# A nanobody against a Bacteroidota NRDE family protein

The target was an NRDE family protein from Bacteroidota: MCTVSFYQDHEKVIITSNRDEKIHRPLAEMPQFENLNGKKIAFPKDPQAGGTWFAVDEYGAAFVLLNGAATPHTPSPPYRKSRGLILLDLASATDFEEAWYQIDLNQIEPFTVIVFQKNKLLENRWNGREKTCVNLDPFSPTIWSSSTLYAPEIIQQRKEWFHDFLNQNQYNLEAKKLIDFHTTTQRNDTENGLIIKRNNLTQTKNVTQFVYHSTEFTLLHLDLINGKREALTHSML

The starting nanobody, numbered sequentially along its chain, was: QVQLQESGGGLVQPGGSLRLSCAASGSIASIYLNGWYRQPPGKQREWVATIYRLGKTNYADSVKGRFAISRDNAKNTVYLQMNDLKPEDTAVYYCNAELFGSSSWGQGTQVTVSS

Here is the predicted structure of the unmutated complex.
Amino acid sequence: MCTVSFYQDHEKVIITSNRDEKIHRPLAEMPQFENLNGKKIAFPKDPQAGGTWFAVDEYGAAFVLLNGAATPHTPSPPYRKSRGLILLDLASATDFEEAWYQIDLNQIEPFTVIVFQKNKLLENRWNGREKTCVNLDPFSPTIWSSSTLYAPEIIQQRKEWFHDFLNQNQYNLEAKKLIDFHTTTQRNDTENGLIIKRNNLTQTKNVTQFVYHSTEFTLLHLDLINGKREALTHSML
Amino acid sequence: QVQLQESGGGLVQPGGSLRLSCAASGSIASIYLNGWYRQPPGKQREWVATIYRLGKTNYADSVKGRFAISRDNAKNTVYLQMNDLKPEDTAVYYCNAELFGSSSWGQGTQVTVSS
């Protein structure tokens, strides 16, 4: 999981994610609700480990995973549990902040989880030694890039591309505009653009977007490999 | 709720083998992975092996190549085959089942490797 953007205005919340993954990893299953620990949670499923990188609960809370913490790490396998299952443990908890405080991450690979719940935007990181949680301003649009796939200068360039995109749209965005940003920005740069294809190793496989407006949300999943798309709509009324 | 019961521990000479079993009962369909942990004398519990619901396995470096985790879905039982046992493998071994919202643990089975 390699790119996440967050946008909120007074009408809507939009979270968009690009999944970069090894070419031979099986395609994700389309999002559907499952009952996990008494909560209905919708997510695209990784059929290899049974986890996800993008989960939304029936109350409109969103939980989005990026590989890596703030800085690059050297992978040091073995790890005892996949990060995608850690994400579902956290998303299925009654209270995310308590679950984050309590969860044991020993021998779990470093990661970042972006959480939007009850109008709070939280950046949560595990760096292999300690956990952090930062409360961010949800009205300040933000983009994250995985520290395991993008060098620090490339991460900074991607923030500049996002900043320029926000300015070009006068900080007034629709869901489709964010899909266009995530699928077309620096399209010819297959190493560091928003869509990558790095030799026969890693490529951007899908785009997933959460849109929360009024009392409804939509979870859209675009499979870039087979060209299929599905949208799941849920009313909280 | 899941209940776990380990068996198969005992005393064995260095270089020997043991097979641990972990029988599961209750809400076993909700388990998304199983694990084995161990607690050596005077030390903290440490992770040994994982098997995911879909069959992928992973091992701690200290046991890789000597131990094998497996699962028999018909018997609702997870196994740990331990080969080429060493004195440092002496510990109480615990099986684990992970469900969303909870963890279940067995009561433990003693493995002692001594000449």

All structures and binding effects described here were computed, and none was measured.

## The CDR1 tyrosine

Round 1 made the replacement Y32N in the binder, and the verdict on predicted binding was much worse. Tyr32, in CDR1, had hydrogen-bonded to target Lys81 and Asp89 while resting against both and against Leu85. Asparagine can also form hydrogen bonds, but probably lacked the reach and ring surface for this task. The variant could not be placed reliably on the target.

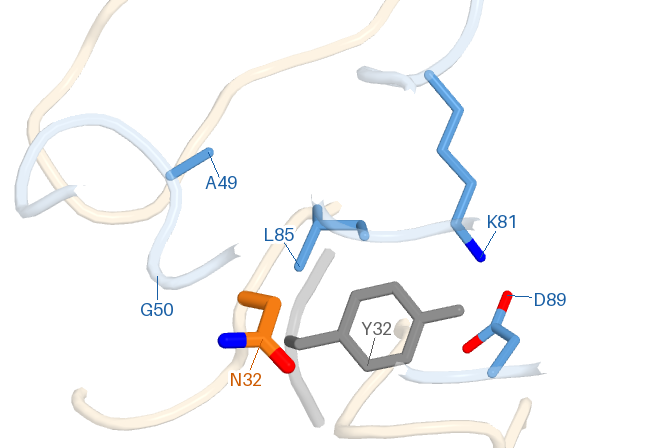
Y32N beside target Lys81, Leu85 and Asp89, with the old side chain in gray, the new one in orange and the target's residues in blue. Only one of the repeated predictions is pictured each time, with dashes for its possible hydrogen bonds; the text counts only contacts that most of the models share.

In round 2, calculations indicated that Y32S strongly disfavored complex formation relative to the starting design, which remained the incumbent. Serine retained a hydroxyl but held it close to the backbone, and no dependable complex emerged. A small polar group was apparently no substitute for a tyrosine spanning target Lys81 and Asp89.

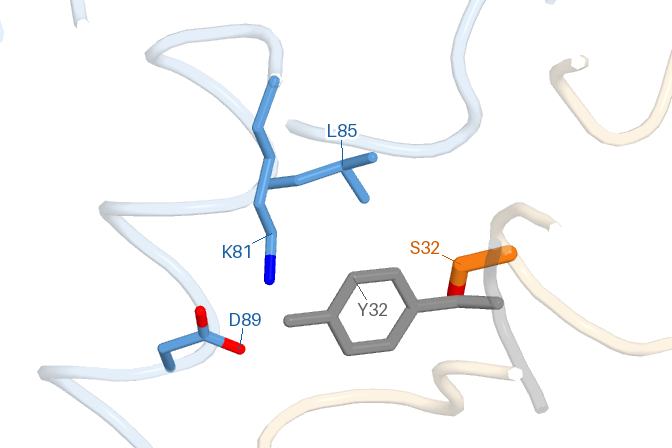
Y32S with target Lys81, Leu85 and Asp89.

## CDR3 and the target helix

Round 3 entered A29S and L99M together, a predicted improvement on the incumbent. Binder position 29, in CDR1, had no persistent contact before or after, and position 99, in CDR3, only grazed target Asp89 as either leucine or methionine. The contacts did not explain the gain or assign it to either replacement. Both were carried forward.

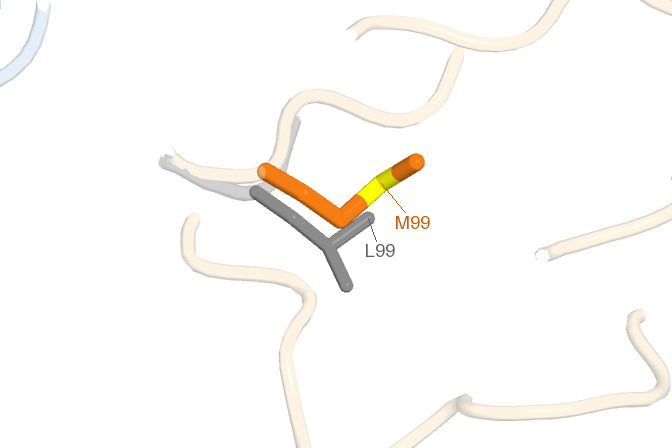
L99M in the binder, with no target residue near enough to be drawn.

In round 4, predicted binding by the variant carrying L33I, Y52G, N58Y and F100M trailed far behind that of the incumbent. Binder Leu33 had leaned on target Lys81, and Phe100 had covered target Leu36 and the helical residues Leu85, Leu88 and Asp89. In CDR2, Tyr52 and Asn58 had hydrogen-bonded to the target backbone at Ser82 and Tyr79, respectively. With all three loops altered, the binder found no convincing position, and no single cause could be identified.

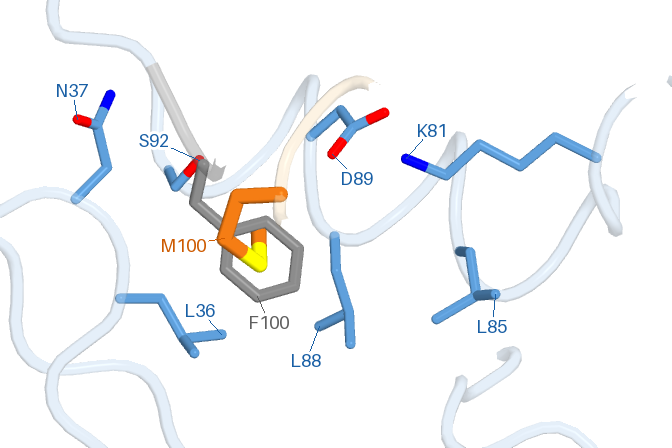
F100M among target Leu36, Leu85, Leu88 and Asp89.

If F100L alone was made, as in round 5, the binder was expected to bind far worse. Leucine preserved the hydrophobic character of this CDR3 position, yet gave no reliable complex. The patch formed by target Leu36, Leu85 and Leu88 seemed to need the longer reach and broad face of the phenyl ring.

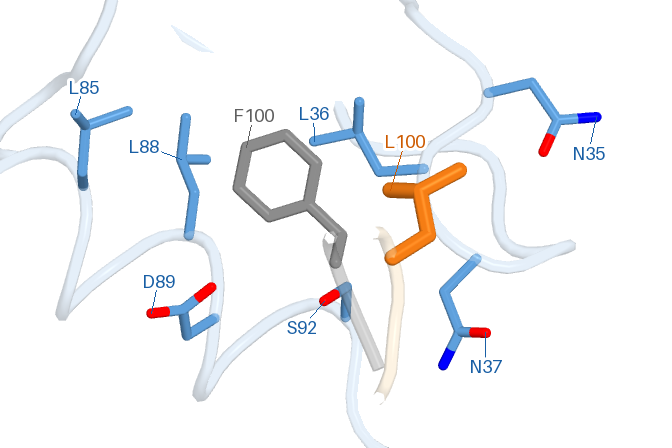
F100L laid onto the earlier design's pose, near target Leu36, Leu85, Leu88 and Asp89.

## Around the target loop from Pro78 to Ser82

Round 6 combined Y32T, N58L, Y59L and E98D, and the computed verdict on binding was a steep decline. Binder Glu98, in CDR3, had lain against target Lys81 and formed a salt bridge with it; aspartate kept the charge on a shorter arm. The variant also gave up the Tyr32 ring, the Asn58 amide and the light touch of Tyr59 on target Pro78. Its placement was uncertain, and earlier rounds suggested that losing Tyr32 could have been enough.

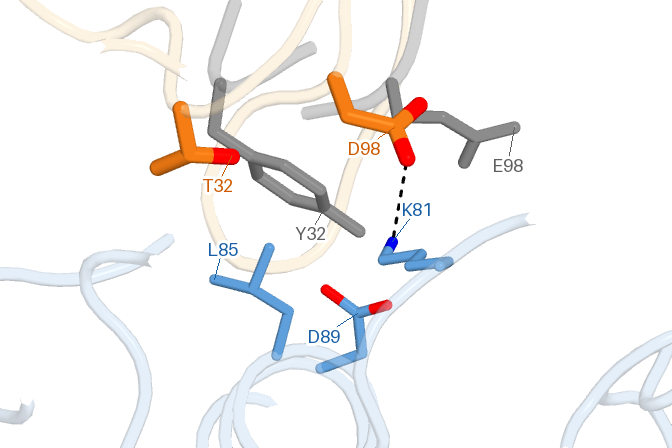
Y32T and E98D with target Lys81, Leu85 and Asp89.

For round 7, calculations indicated that L33I, L54F, N58D and Y59P together weighed heavily against complex formation. Binder Leu54 and Tyr59 had only brushed target Pro47 and Pro78, whereas Leu33 and Asn58 had engaged target Lys81 and Tyr79. Isoleucine branches nearer the backbone than leucine, and proline restricts the backbone itself. Either might have disturbed the fit, but there was no trustworthy structure in which to check.

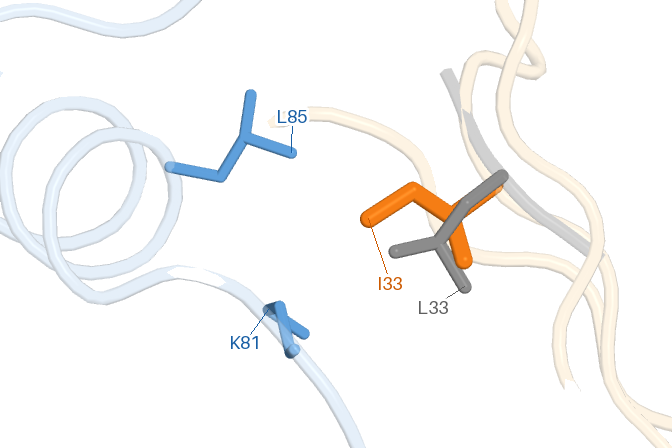
L33I superimposed on the earlier design's pose, beside target Lys81 and Leu85.

The entry for round 8, N58S with E98D, was a large predicted regression from the incumbent. Both replacements shortened a polar binder side chain, one that had reached the backbone of target Tyr79 and one that had paired with target Lys81. No clear binding arrangement remained. A salt bridge stretched beyond its range was a plausible cause, although the effect of E98D was not isolated.

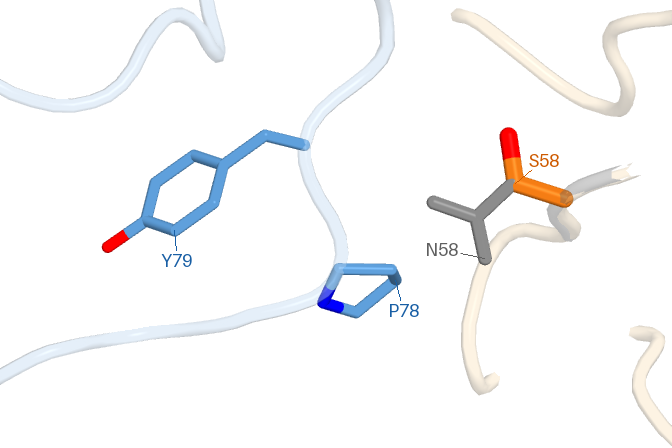
N58S laid onto the earlier design's pose, next to target Pro78 and Tyr79.

In round 9, modelled binding by the Y32D, L33Y, F100L and G101T variant fell far short of the incumbent's, with no settled placement. F100L had already been damaging alone. In addition, binder Asp32 put a negative charge where tyrosine had bonded to target Asp89, possibly causing repulsion. The other replacements added bulk where Leu33 had met target Lys81 and where Gly101 had skimmed target Asn37 and Ser92.

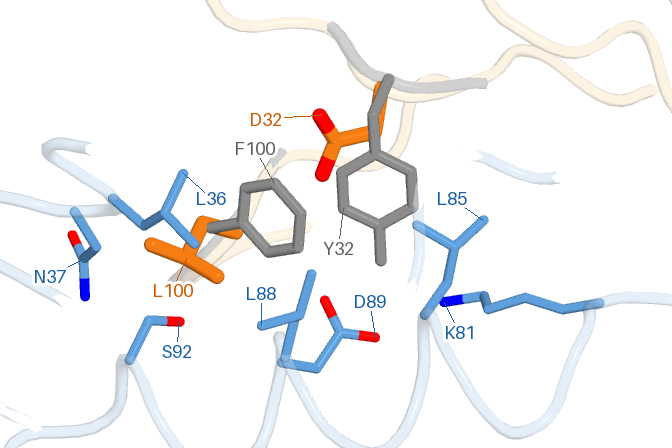
F100L and Y32D overlaid on the earlier design's pose, with target Leu36, Lys81, Leu85, Leu88 and Asp89.

When Y32I and Y52I were made in round 10, the binder was predicted to bind much less well. Both tyrosines had combined packing against target Leu85 with hydrogen bonding, Tyr32 to target Lys81 and Asp89, and Tyr52 to the backbone of target Ser82. Isoleucine offered hydrophobic bulk without a ring or hydroxyl, which may explain why no credible complex was found.

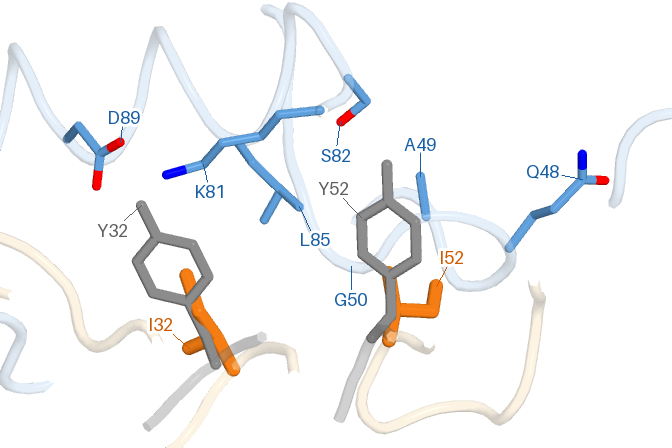
Y52I and Y32I with target Lys81, Ser82, Leu85 and Asp89.

Round 11 tested L33Y alone, and the verdict was a sharp worsening of predicted binding. Binder Leu33, in CDR1, had nestled against target Lys81, whereas the tyrosine variant could not be positioned with confidence. Since binder Tyr32 and Glu98 also gathered around that lysine, there was probably little room for another ring.

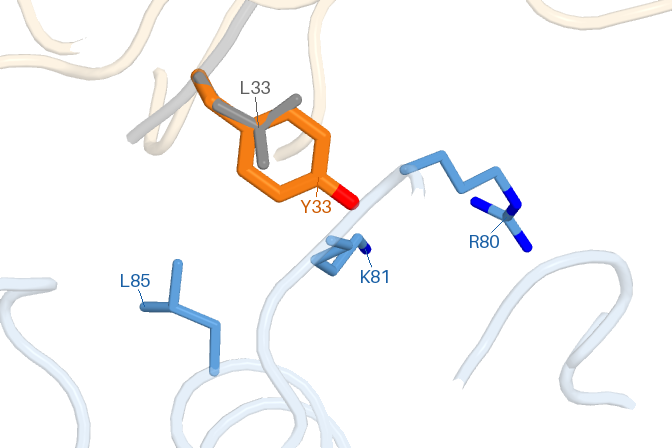
L33Y laid onto the earlier design's pose, beside target Arg80, Lys81 and Leu85.

In round 12, calculations indicated that Y32F, L54F, Y59R and G101T strongly disfavored association, leaving no well-defined complex. Phenylalanine kept the ring at binder position 32 but lacked the hydroxyl for bonding to target Lys81 and Asp89. That loss was a likely contributor, since Leu54, Tyr59 and Gly101 had made only glancing contacts. New bulk or charge at those positions could also have interfered.

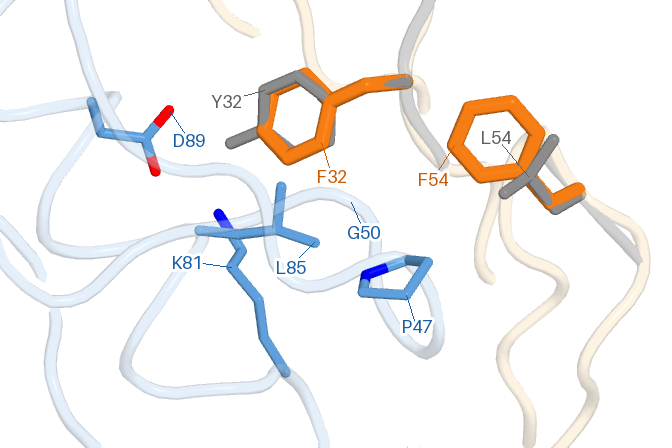
Y32F and L54F with target Pro47, Gly50, Lys81, Leu85 and Asp89.

## CDR2 and the target loop from Pro47 to Gly50

Round 13 entered I28V, L54E, N58V and S103E, a computed improvement on the incumbent. In CDR2, Leu54 had just reached target Pro47, whereas Glu54 lay lightly along Pro47, Gln48, Ala49 and Gly50, where a polar side chain may have been better suited. Val58 gave up the hydrogen bond to target Tyr79 for faint contact with Pro78 and Tyr79, so that bond was dispensable in this setting. Binder positions 28 and 103 made no lasting contact in either form.

Elsewhere, binder Tyr52 gained packing against target Ser82, and Glu98 came close to the like charge of target Asp89. No replacement could be credited individually, and all four passed into the new incumbent.

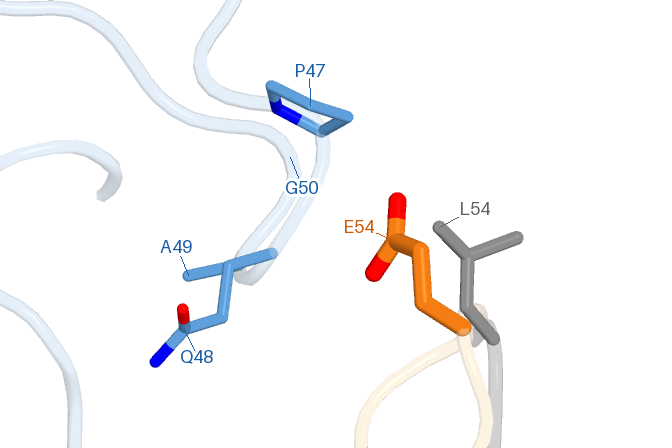
L54E alongside target Pro47, Gln48, Ala49 and Gly50.

In round 14, predicted binding by the Y52D variant trailed that of the incumbent. Binder Tyr52 had rested against target Ala49, Ser82 and Leu85 and hydrogen-bonded to the Ser82 backbone. Aspartate held no consistent contact, presumably being too short to bridge the gap and poorly matched to a leucine surface. Binder Tyr32 picked up packing against target Asp89, but this did not offset the loss.

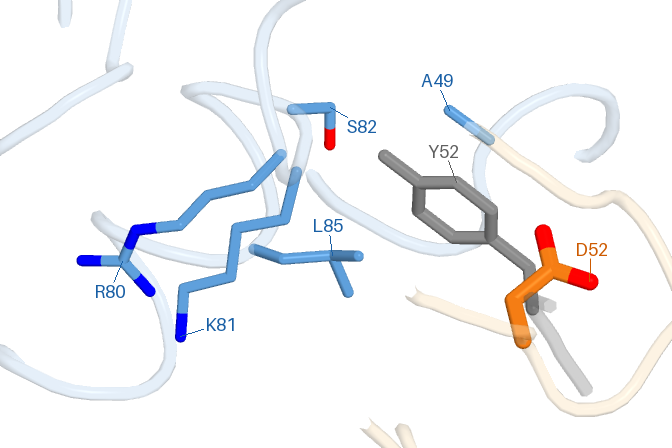
Y52D with target Ala49, Ser82 and Leu85.

With K56G made in round 15, the binder was expected to bind better. Lys56, in CDR2, had scarcely met target Gln48, and glycine had no regular contact at all. Removing a charge or freeing the loop backbone might have helped, but the contacts themselves offered no explanation. The variant became the incumbent.

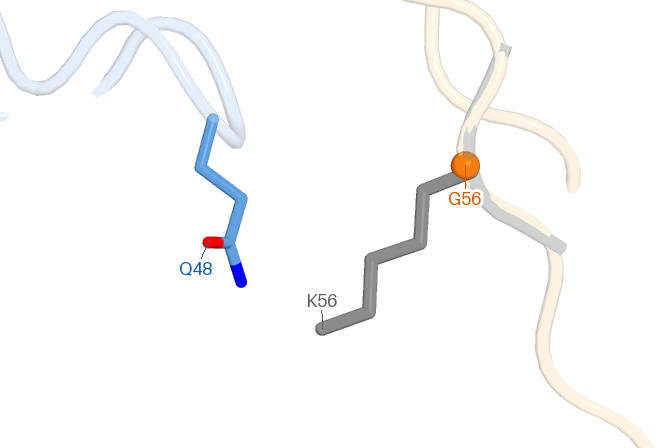
K56G near target Gln48.

## The charged and aromatic residues of CDR3

Round 16 paired E98W with F100K, and the verdict on modelled binding was far worse. Tryptophan could not reproduce the salt bridge from binder Glu98 to target Lys81, while lysine put a charge where Phe100 had covered target Leu36, Leu85 and Leu88. No reliable complex resulted. Any benefit from removing a negative charge near target Asp89, or adding a positive one, was apparently outweighed.

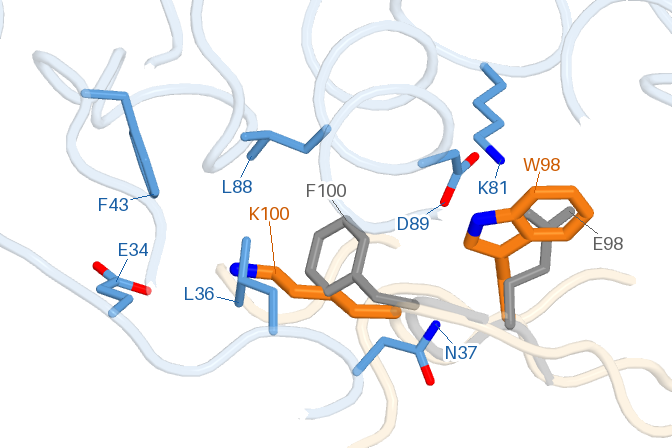
F100K and E98W laid onto the earlier design's pose, with target Leu36, Lys81, Leu88 and Asp89.

## The interface as a whole

The best design was the incumbent from round 15, which carried I28V, A29S, L54E, K56G, N58V, L99M and S103E. It was predicted to bind far better than the starting nanobody, and its interface was modelled with confidence.

Its sequence was: QVQLQESGGGLVQPGGSLRLSCAASGSVSSIYLNGWYRQPPGKQREWVATIYREGGTVYADSVKGRFAISRDNAKNTVYLQMNDLKPEDTAVYYCNAEMFGSESWGQGTQVTVSS

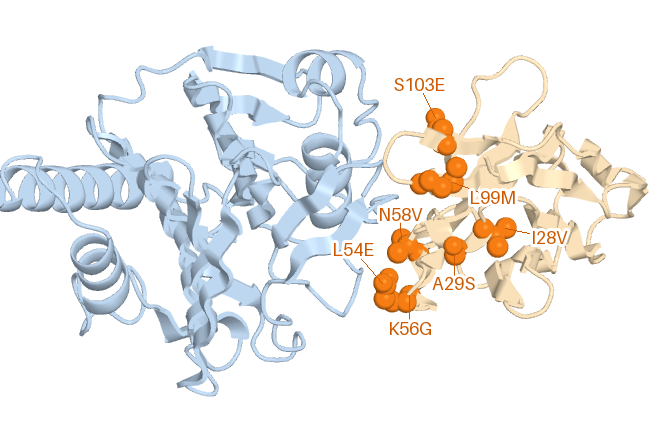
The whole final complex, with the target in pale blue, the binder in pale orange and the side chains that differ from the start as orange spheres.

The predictions favored a binder that surrounded target Lys81 and covered the neighboring leucine patch. This meant tyrosine at binder position 32 to link target Lys81 and Asp89, leucine at 33 to fit beside the lysine, and phenylalanine at 100 to lie over target Leu36, Leu85 and Leu88. Tyrosine at 52 supplied both packing and a hydrogen bond to the backbone of target Ser82. Single replacements supported each of these choices. Glutamate at 98 also appeared worth keeping for its salt bridge, although it was only ever changed alongside other residues. Binder Trp47, Thr50 and Asp61 engaged the target around Pro78 and Arg80 but were never tested.

The predictions disfavored small polar residues at binder position 32, a bulky ring at 33, aspartate at 52 and even the conservative exchange of phenylalanine for leucine at 100. The predicted gains came from changes around the margins of the interface, including glutamate at 54, glycine at 56 and valine at 58, in designs that left the central side chains intact.